# Fitting a nanobody to a bacterial response regulator domain

How can a binder cover exposed aromatic and methionine side chains when lysines, arginine and carboxylates lie right beside them? Nonpolar groups benefit from burial, while charged groups pay a price for losing water unless they find a partner. That was the problem posed by this site on a bacterial response regulatory domain-containing protein.

Target sequence: MGTALVVEDSSTDMQIITSCLQQGGINVLVAHSGEEALAKISTQKPDVIILDIVLPGRSGFEVCRELKTAAETSNIPVVICSTKGGEMDKFWGMKQGADAYLAKPVDQNELVRTVKQLIRP

Starting nanobody: DVQLVESGGGLVQAGGSLRLSCAASGFTVRTNMMYWGRQAPGKGREWVSGILARSGETAYASSVKGRFTISRDNAKNTLYLQMNNLKPEDTALYYCAKVVLTPDSDPYSDDDDYWGQGTQVTVSS

Co-folded model of the target and the binder:
């Protein structure tokens, strides 16, 4: 059973994403900003991070780059999940090292499948 | 040493097809995010298509989506761009690139990326 850290400041989107993951048999940790996420990762490393682009303070792109360029977190898969669904935003997420990009509103089956594929060795 | 060598460009009539290749050395294509860009005469560089490391998930600029296909052959360490239904507007120097991701890199710039010398594609009307 894997653990996902969901980084999202919207309570509605947080509940949707966490419910989808929990129904898929995935344990969930939550954070409401990039700063909170980084603090939680330093104490308990998740198997995957679900990251919104639009966050208070640092953007999800900046958080993703920091995670992917730090030795202790660079191996943790990152899924960007955002209402910014254009191909340009997908490309920029890819350039930050994201392992997958899912548009909101999320499809439960797609989210769970993506997460399970990324946490497999 | 990182090297990227593009080939497959040429002159083609509108509606035609070309397949570009990018031979990579000094790194593994499968484990690096890569993309194709292009530069038309008198214009800036524009992003064309990218492919994610590991998963192979792809993205395309709106101007080429449905006509171009990015792919890779990990055994040959080579990136490809299949270009179909070519238009005069596709005339450009095409280059492949390897993303450089560092703590200091600008998330909205390709200035730190490696890219090759490019291969010219000319589409006649």
């Amino acid at each position: 059973m894997g653990t996902a850290l969901v980084v999202e400041d919207s309570s509605t989107d947080m509940q949707i994403i966490t419910s989808c993951l929990q129904q898929g048999g995935i344990n969930v940790l939550v954070a409401h900003s990039g700063e909170e996420a980084l603090a939680k990762i330093s104490t308990q490393k998740p198997d995957v991070i679900i990251l919104d682009i639009v966050l208070p303070g640092r953007s999800g792109f900046e958080v993703c780059r920091e995670l992917k360029t730090a030795a202790e977190t660079s191996n943790i898969p990152v899924v960007i999940c955002s209402t910014k669904g254009g191909e340009m935003d997908k490309f920029w997420g890819m350039k930050q090292g994201a392992d997958a990009y899912l548009a909101k509103p999320v499809d439960q089956n797609e989210l769970v499948r993506t997460v399970k594929q990324l946490i497999r060795p | 040493d990182v090297q990227l060598v593009e080939s497959g460009g040429g002159l083609v009539q509108a509606g035609g097809s070309l397949r570009l290749s990018c031979a990579a050395s000094g790194f593994t294509v499968r484990t690096n995010m890569m993309y194709w860009g292009r530069q038309a005469p008198g214009k800036g560089r524009e992003w064309v298509s990218g492919i994610l490391a590991r998963s192979g998930e792809t993205a395309y600029a709106s101007s080429v989506k449905g006509r171009f296909t990015i792919s890779r052959d990990n055994a040959k360490n080579t990136l490809y761009l299949q270009m179909n239904n070519l238009k005069p507007e596709d005339t450009a120097l095409y280059y492949c690139a390897k993303v450089v991701l560092t703590p200091d890199s600008d998330p909205y710039s390709d200035d730190d990326d490696y890219w090759g010398q490019g291969t010219q594609v000319t589409v006649s009307s």

All structures and outcomes here were computed predictions, and none was checked by experiment. Numbering runs sequentially along each chain, with no antibody scheme applied. Each step was made on the running best and compared with it.

## Step 1: P107T+D113W

In the binder's CDR3, P107 rested on target R65 and made a backbone hydrogen bond to target Q96, while D113 formed a salt bridge with target K95. With both replaced, the nanobody was expected to be a much weaker binder. No reliable pose emerged. Losing the charge pair or loosening the loop could have been responsible, but the edits were not separated.

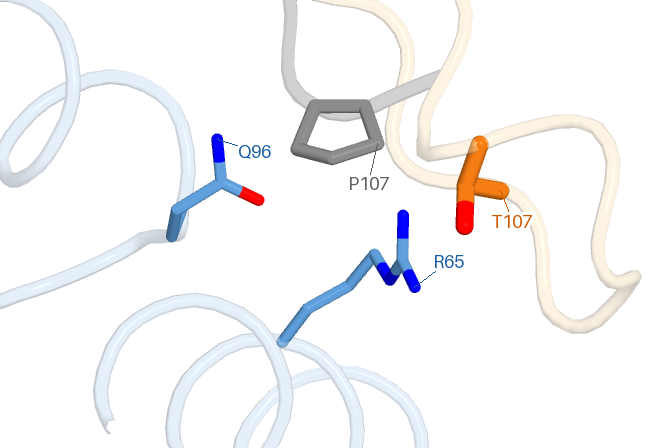
P107T laid onto the earlier pose near target R65 and Q96, with the old side chain gray, the new one orange and target residues blue. Throughout, dashed lines are the polar contacts of just the one model drawn; a bond that most other predictions lack is treated as absent in the text.

## Step 2: T102S+Y108G

Binder T102 only grazed target R65 and T69, whereas Y108 lay against target F61 and W92. A weaker binder was expected from this pair. The complex could not be placed with confidence, though removing a ring from an aromatic cluster seemed the likelier cause.

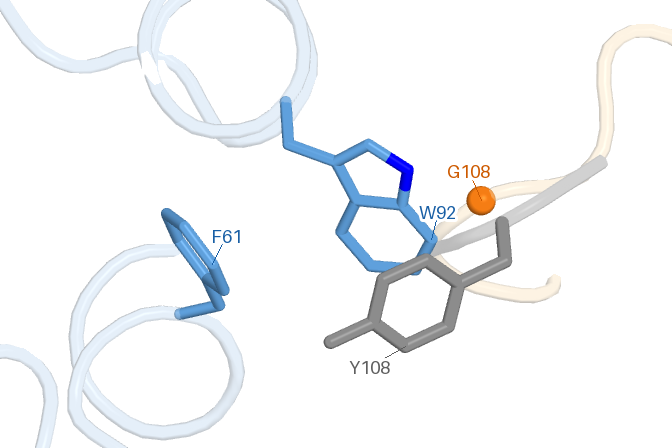
Y108G beside target F61 and W92.

## Step 3: P103G+P107S+D110R

Binder P103 touched target T69, P107 met target R65 and Q96, and D110 brushed target K95. This variant was expected to be a far weaker binder, and its pose was uncertain. Losing two prolines may have made CDR3 too flexible, or the arginine may have been repelled by target K95.

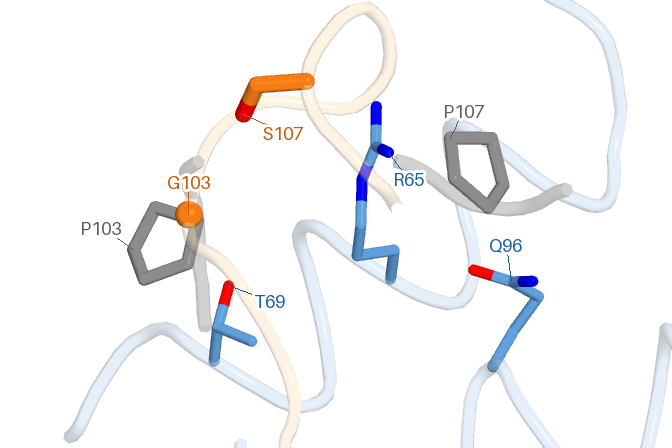
P107S and P103G laid onto the earlier pose, with target R65, T69 and Q96.

## Step 4: G50I+S55D

In CDR2, G50 had only marginal contact with target M94, as did S55 with target D99. Predicted binding was about unchanged, and the edits were not kept. I50 reached target F91 and M94, but binder M33 lost target F91 and binder E57 lost its salt bridge to target K90. The gains and losses plausibly cancelled.

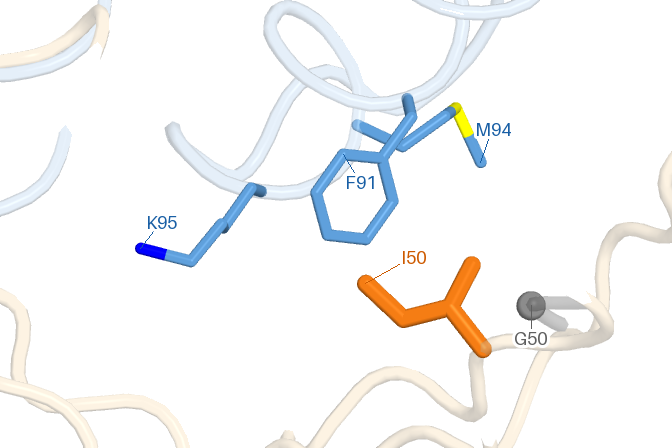
G50I with target F91, M94 and K95.

## Step 5: L101Y

Binder L101 nestled against target R65, T69 and Q96. This edit alone was expected to give a much weaker binder. There was no dependable pose to inspect, but the longer, rigid phenol probably did not fit the space that suited leucine.

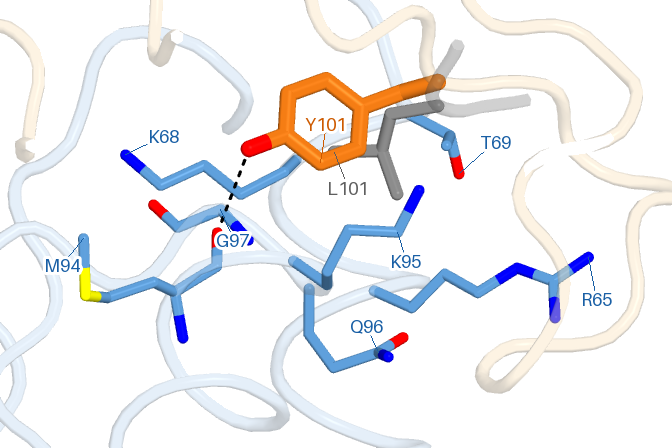
L101Y among target residues including R65, T69 and Q96.

## Step 6: L52E+S109D

Binder L52 leaned on target M94, and the backbone of S109 hydrogen-bonded to target K95. The doubly acidic variant was expected to be a weaker binder. Its geometry remained unresolved. A carboxylate against methionine would be costly to desolvate, although S109D could also have contributed.

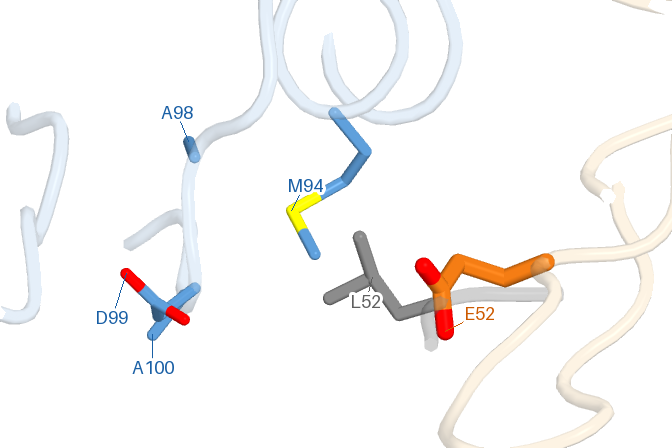
L52E near target M94, A98, D99 and A100.

## Step 7: M33F+Y35W+T102Q

In CDR1, M33 contacted target F91, M94 and K95, and Y35 contacted target F91. In CDR3, T102 skimmed target R65 and T69. The variant was expected to bind about as well, so the starting design remained the running best.

The new rings kept the same partners, Q102 made a backbone hydrogen bond to target R65, and binder E57 reached target M94. Extra bulk over an already covered patch apparently offered little.

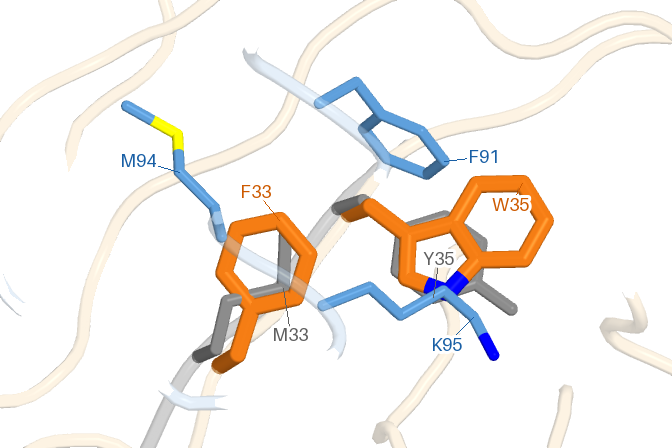
M33F and Y35W with target F91, M94 and K95.

## Step 8: S109E

Binder S109 used its backbone to hydrogen-bond with target K95. Glutamate here was expected to make a weaker binder, and no trustworthy contacts were available to explain why. Together with step 6, this suggested that an acid suited the position poorly despite the nearby lysine.

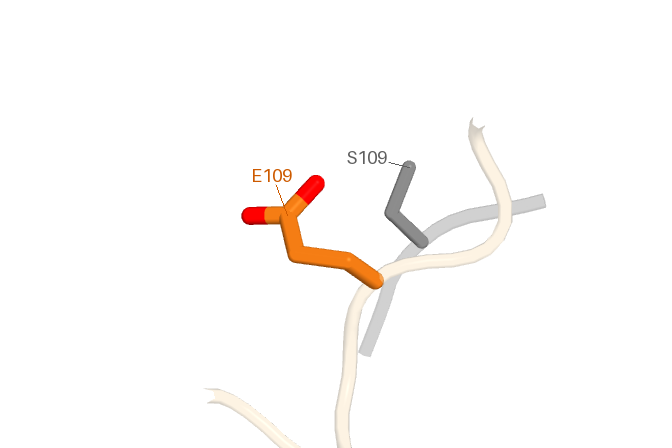
S109E, with no target residue close enough to be drawn.

## Step 9: E57D+P103I+D113E

Binder E57 and D113 formed salt bridges with target K90 and K95 respectively, and P103 sat on target T69. The prediction was for a weaker binder, with no settled pose. Both acid swaps preserved charge but altered reach, which may have misaligned the bridges. The lost proline was another possible cause.

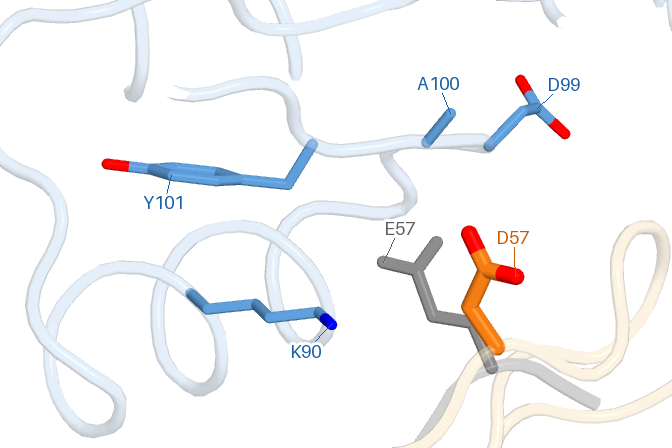
E57D near target K90, D99, A100 and Y101.

## Step 10: M33S

Binder M33 spanned target F91, M94 and K95. The serine variant was expected to be a stronger binder and became the running best.

S33 touched only target M94. Binder Y35 now reached that methionine too, and R54 gained target D99 and L118, while L101 lost target T69. A smaller side chain may have let neighboring residues settle against the target, which would fit the lack of gain from the F33 variant in step 7.

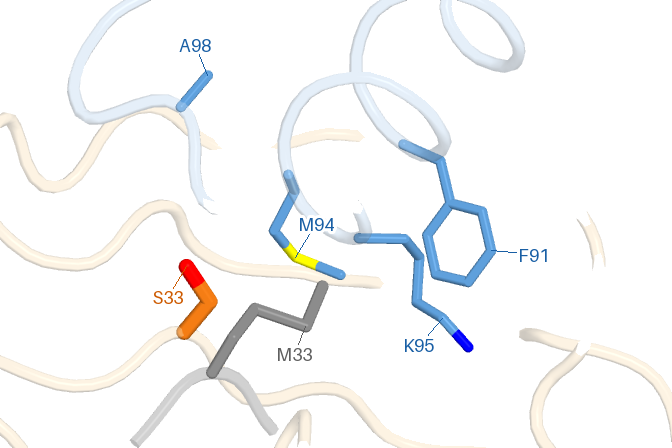
M33S with target F91, M94, K95 and A98.

## Step 11: G50W

In the M33S design, binder G50 scarcely reached target M94. Tryptophan was expected to yield a weaker binder and was dropped. W50 contacted target K90, F91 and M94, but binder L52 lost target A100, and R54 lost target D99 and L118. As in step 4, filling this space came with losses elsewhere, and the larger ring perhaps wedged CDR2 away.

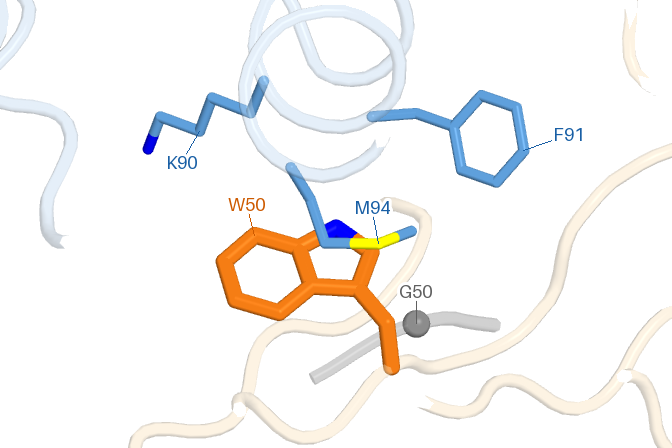
G50W against target K90, F91 and M94.

## Step 12: L52F+A53R

Binder L52 by now touched target M94, A100 and Y101, while A53 had no lasting partner. This pair was expected to produce a much stronger binder, and both edits were carried forward.

F52 kept the leucine's contacts and added target K90, A98 and D99. R53 formed a salt bridge with target D99, despite lying near the positive target K68. Binder R54 and S55 gave up some contacts. Broader packing beside a new charge pair probably outweighed those losses, though this step alone could not divide the credit.

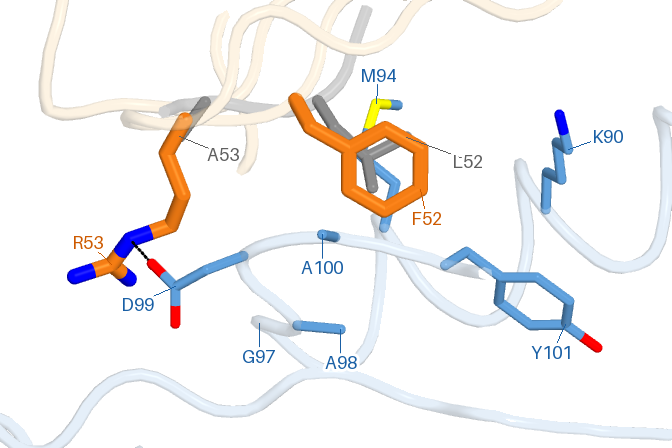
L52F and A53R with target residues including K90, M94, D99 and Y101.

## Step 13: R53S

Binder R53 lay against target D99 and paired with its charge, close to target K68. With serine instead, the design was expected to be a weaker binder, so arginine stayed. S53 hardly reached target D99. This single edit suggested that arginine's packing and salt bridge were worth more than any repulsion from the lysine.

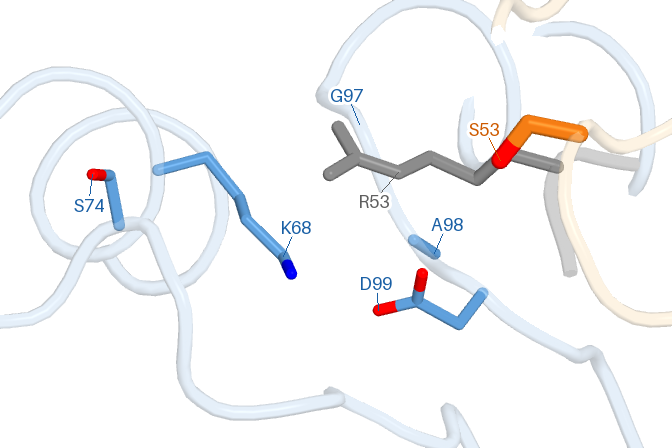
R53S near target K68, G97 and D99.

## Step 14: Y35F+E57L+P107D

Binder Y35 touched target F91 and M94. E57 bridged to target K90 and met target Y101 through packing and a hydrogen bond to its backbone. P107 rested on target R65 and Q96. The combination was expected to be a stronger binder and took over as the running best.

F35 retained target F91, L57 lay on target A100, and D107 had no stable partner. Binder L101 traded target T69 for G97, and binder S105 and S109 lost their backbone hydrogen bonds to the target. These contacts did not explain the gain. Burying fewer polar atoms at positions 35 and 57 might have helped, but no edit was isolated. Proline at 107, also replaced in steps 1 and 3, was evidently dispensable in this background.

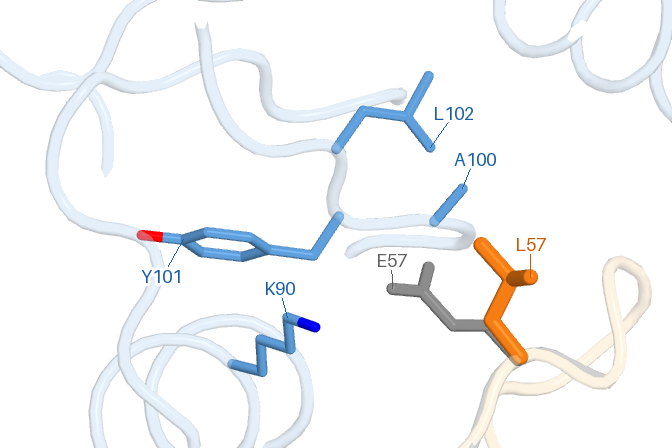
E57L with target K90, A100, Y101 and L102.

## Step 15: R54S

Binder R54 formed a salt bridge with target D99 near target K68, touched target L118, and made a backbone hydrogen bond to target Q117. Shortening it was expected to give a weaker binder, and the edit was discarded. S54 kept only the backbone bond. Elsewhere, binder S55 gained target A100 and W47 lost target E87. Arginine's charge and length both seemed useful here.

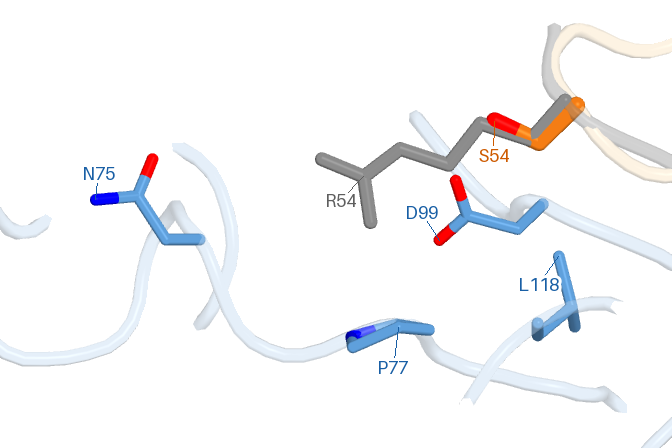
R54S near target N75, P77, D99 and L118.

## The overall best: M33S+Y35F+L52F+A53R+E57L+P107D

The design from step 14 was expected to be a much stronger binder than the start, and its interface was modelled with confidence.

Final sequence: DVQLVESGGGLVQAGGSLRLSCAASGFTVRTNSMFWGRQAPGKGREWVSGIFRRSGLTAYASSVKGRFTISRDNAKNTLYLQMNNLKPEDTALYYCAKVVLTPDSDDYSDDDDYWGQGTQVTVSS

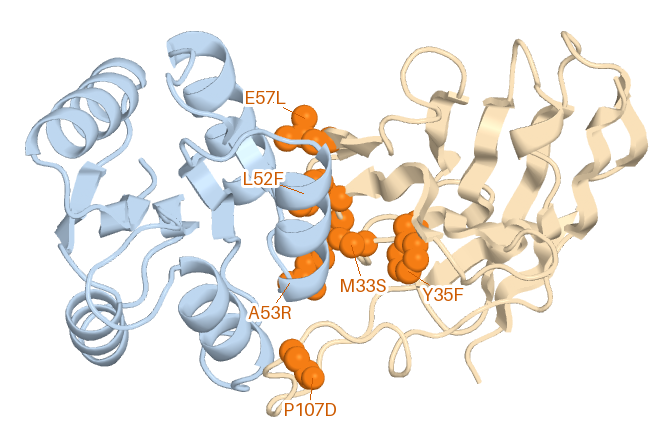
The whole final complex, with the target pale blue, the binder pale orange and side chains that differ from the start as orange spheres.

## What this target wants from a binder

The predictions favored a largely aromatic core: binder F35 and W47 on target F91, F52 across target M94 and its neighbors, and Y108 on target W92. They also favored a small residue at binder position 33 and leucine over tyrosine at 101.

Around that core, they favored well-placed charges. Binder R53 and R54 both paired with target D99, and each was supported by a single-edit comparison. Binder D113 with target K95, and binder K65 with target E87, persisted but were never tested alone.

The clearest things to avoid, according to the predictions, were tryptophan at binder position 50, tyrosine at 101, glutamate at 109, and trimming either CDR2 arginine to serine. Combined edits also cast doubt on an acid at 52 and on removing the ring at 108.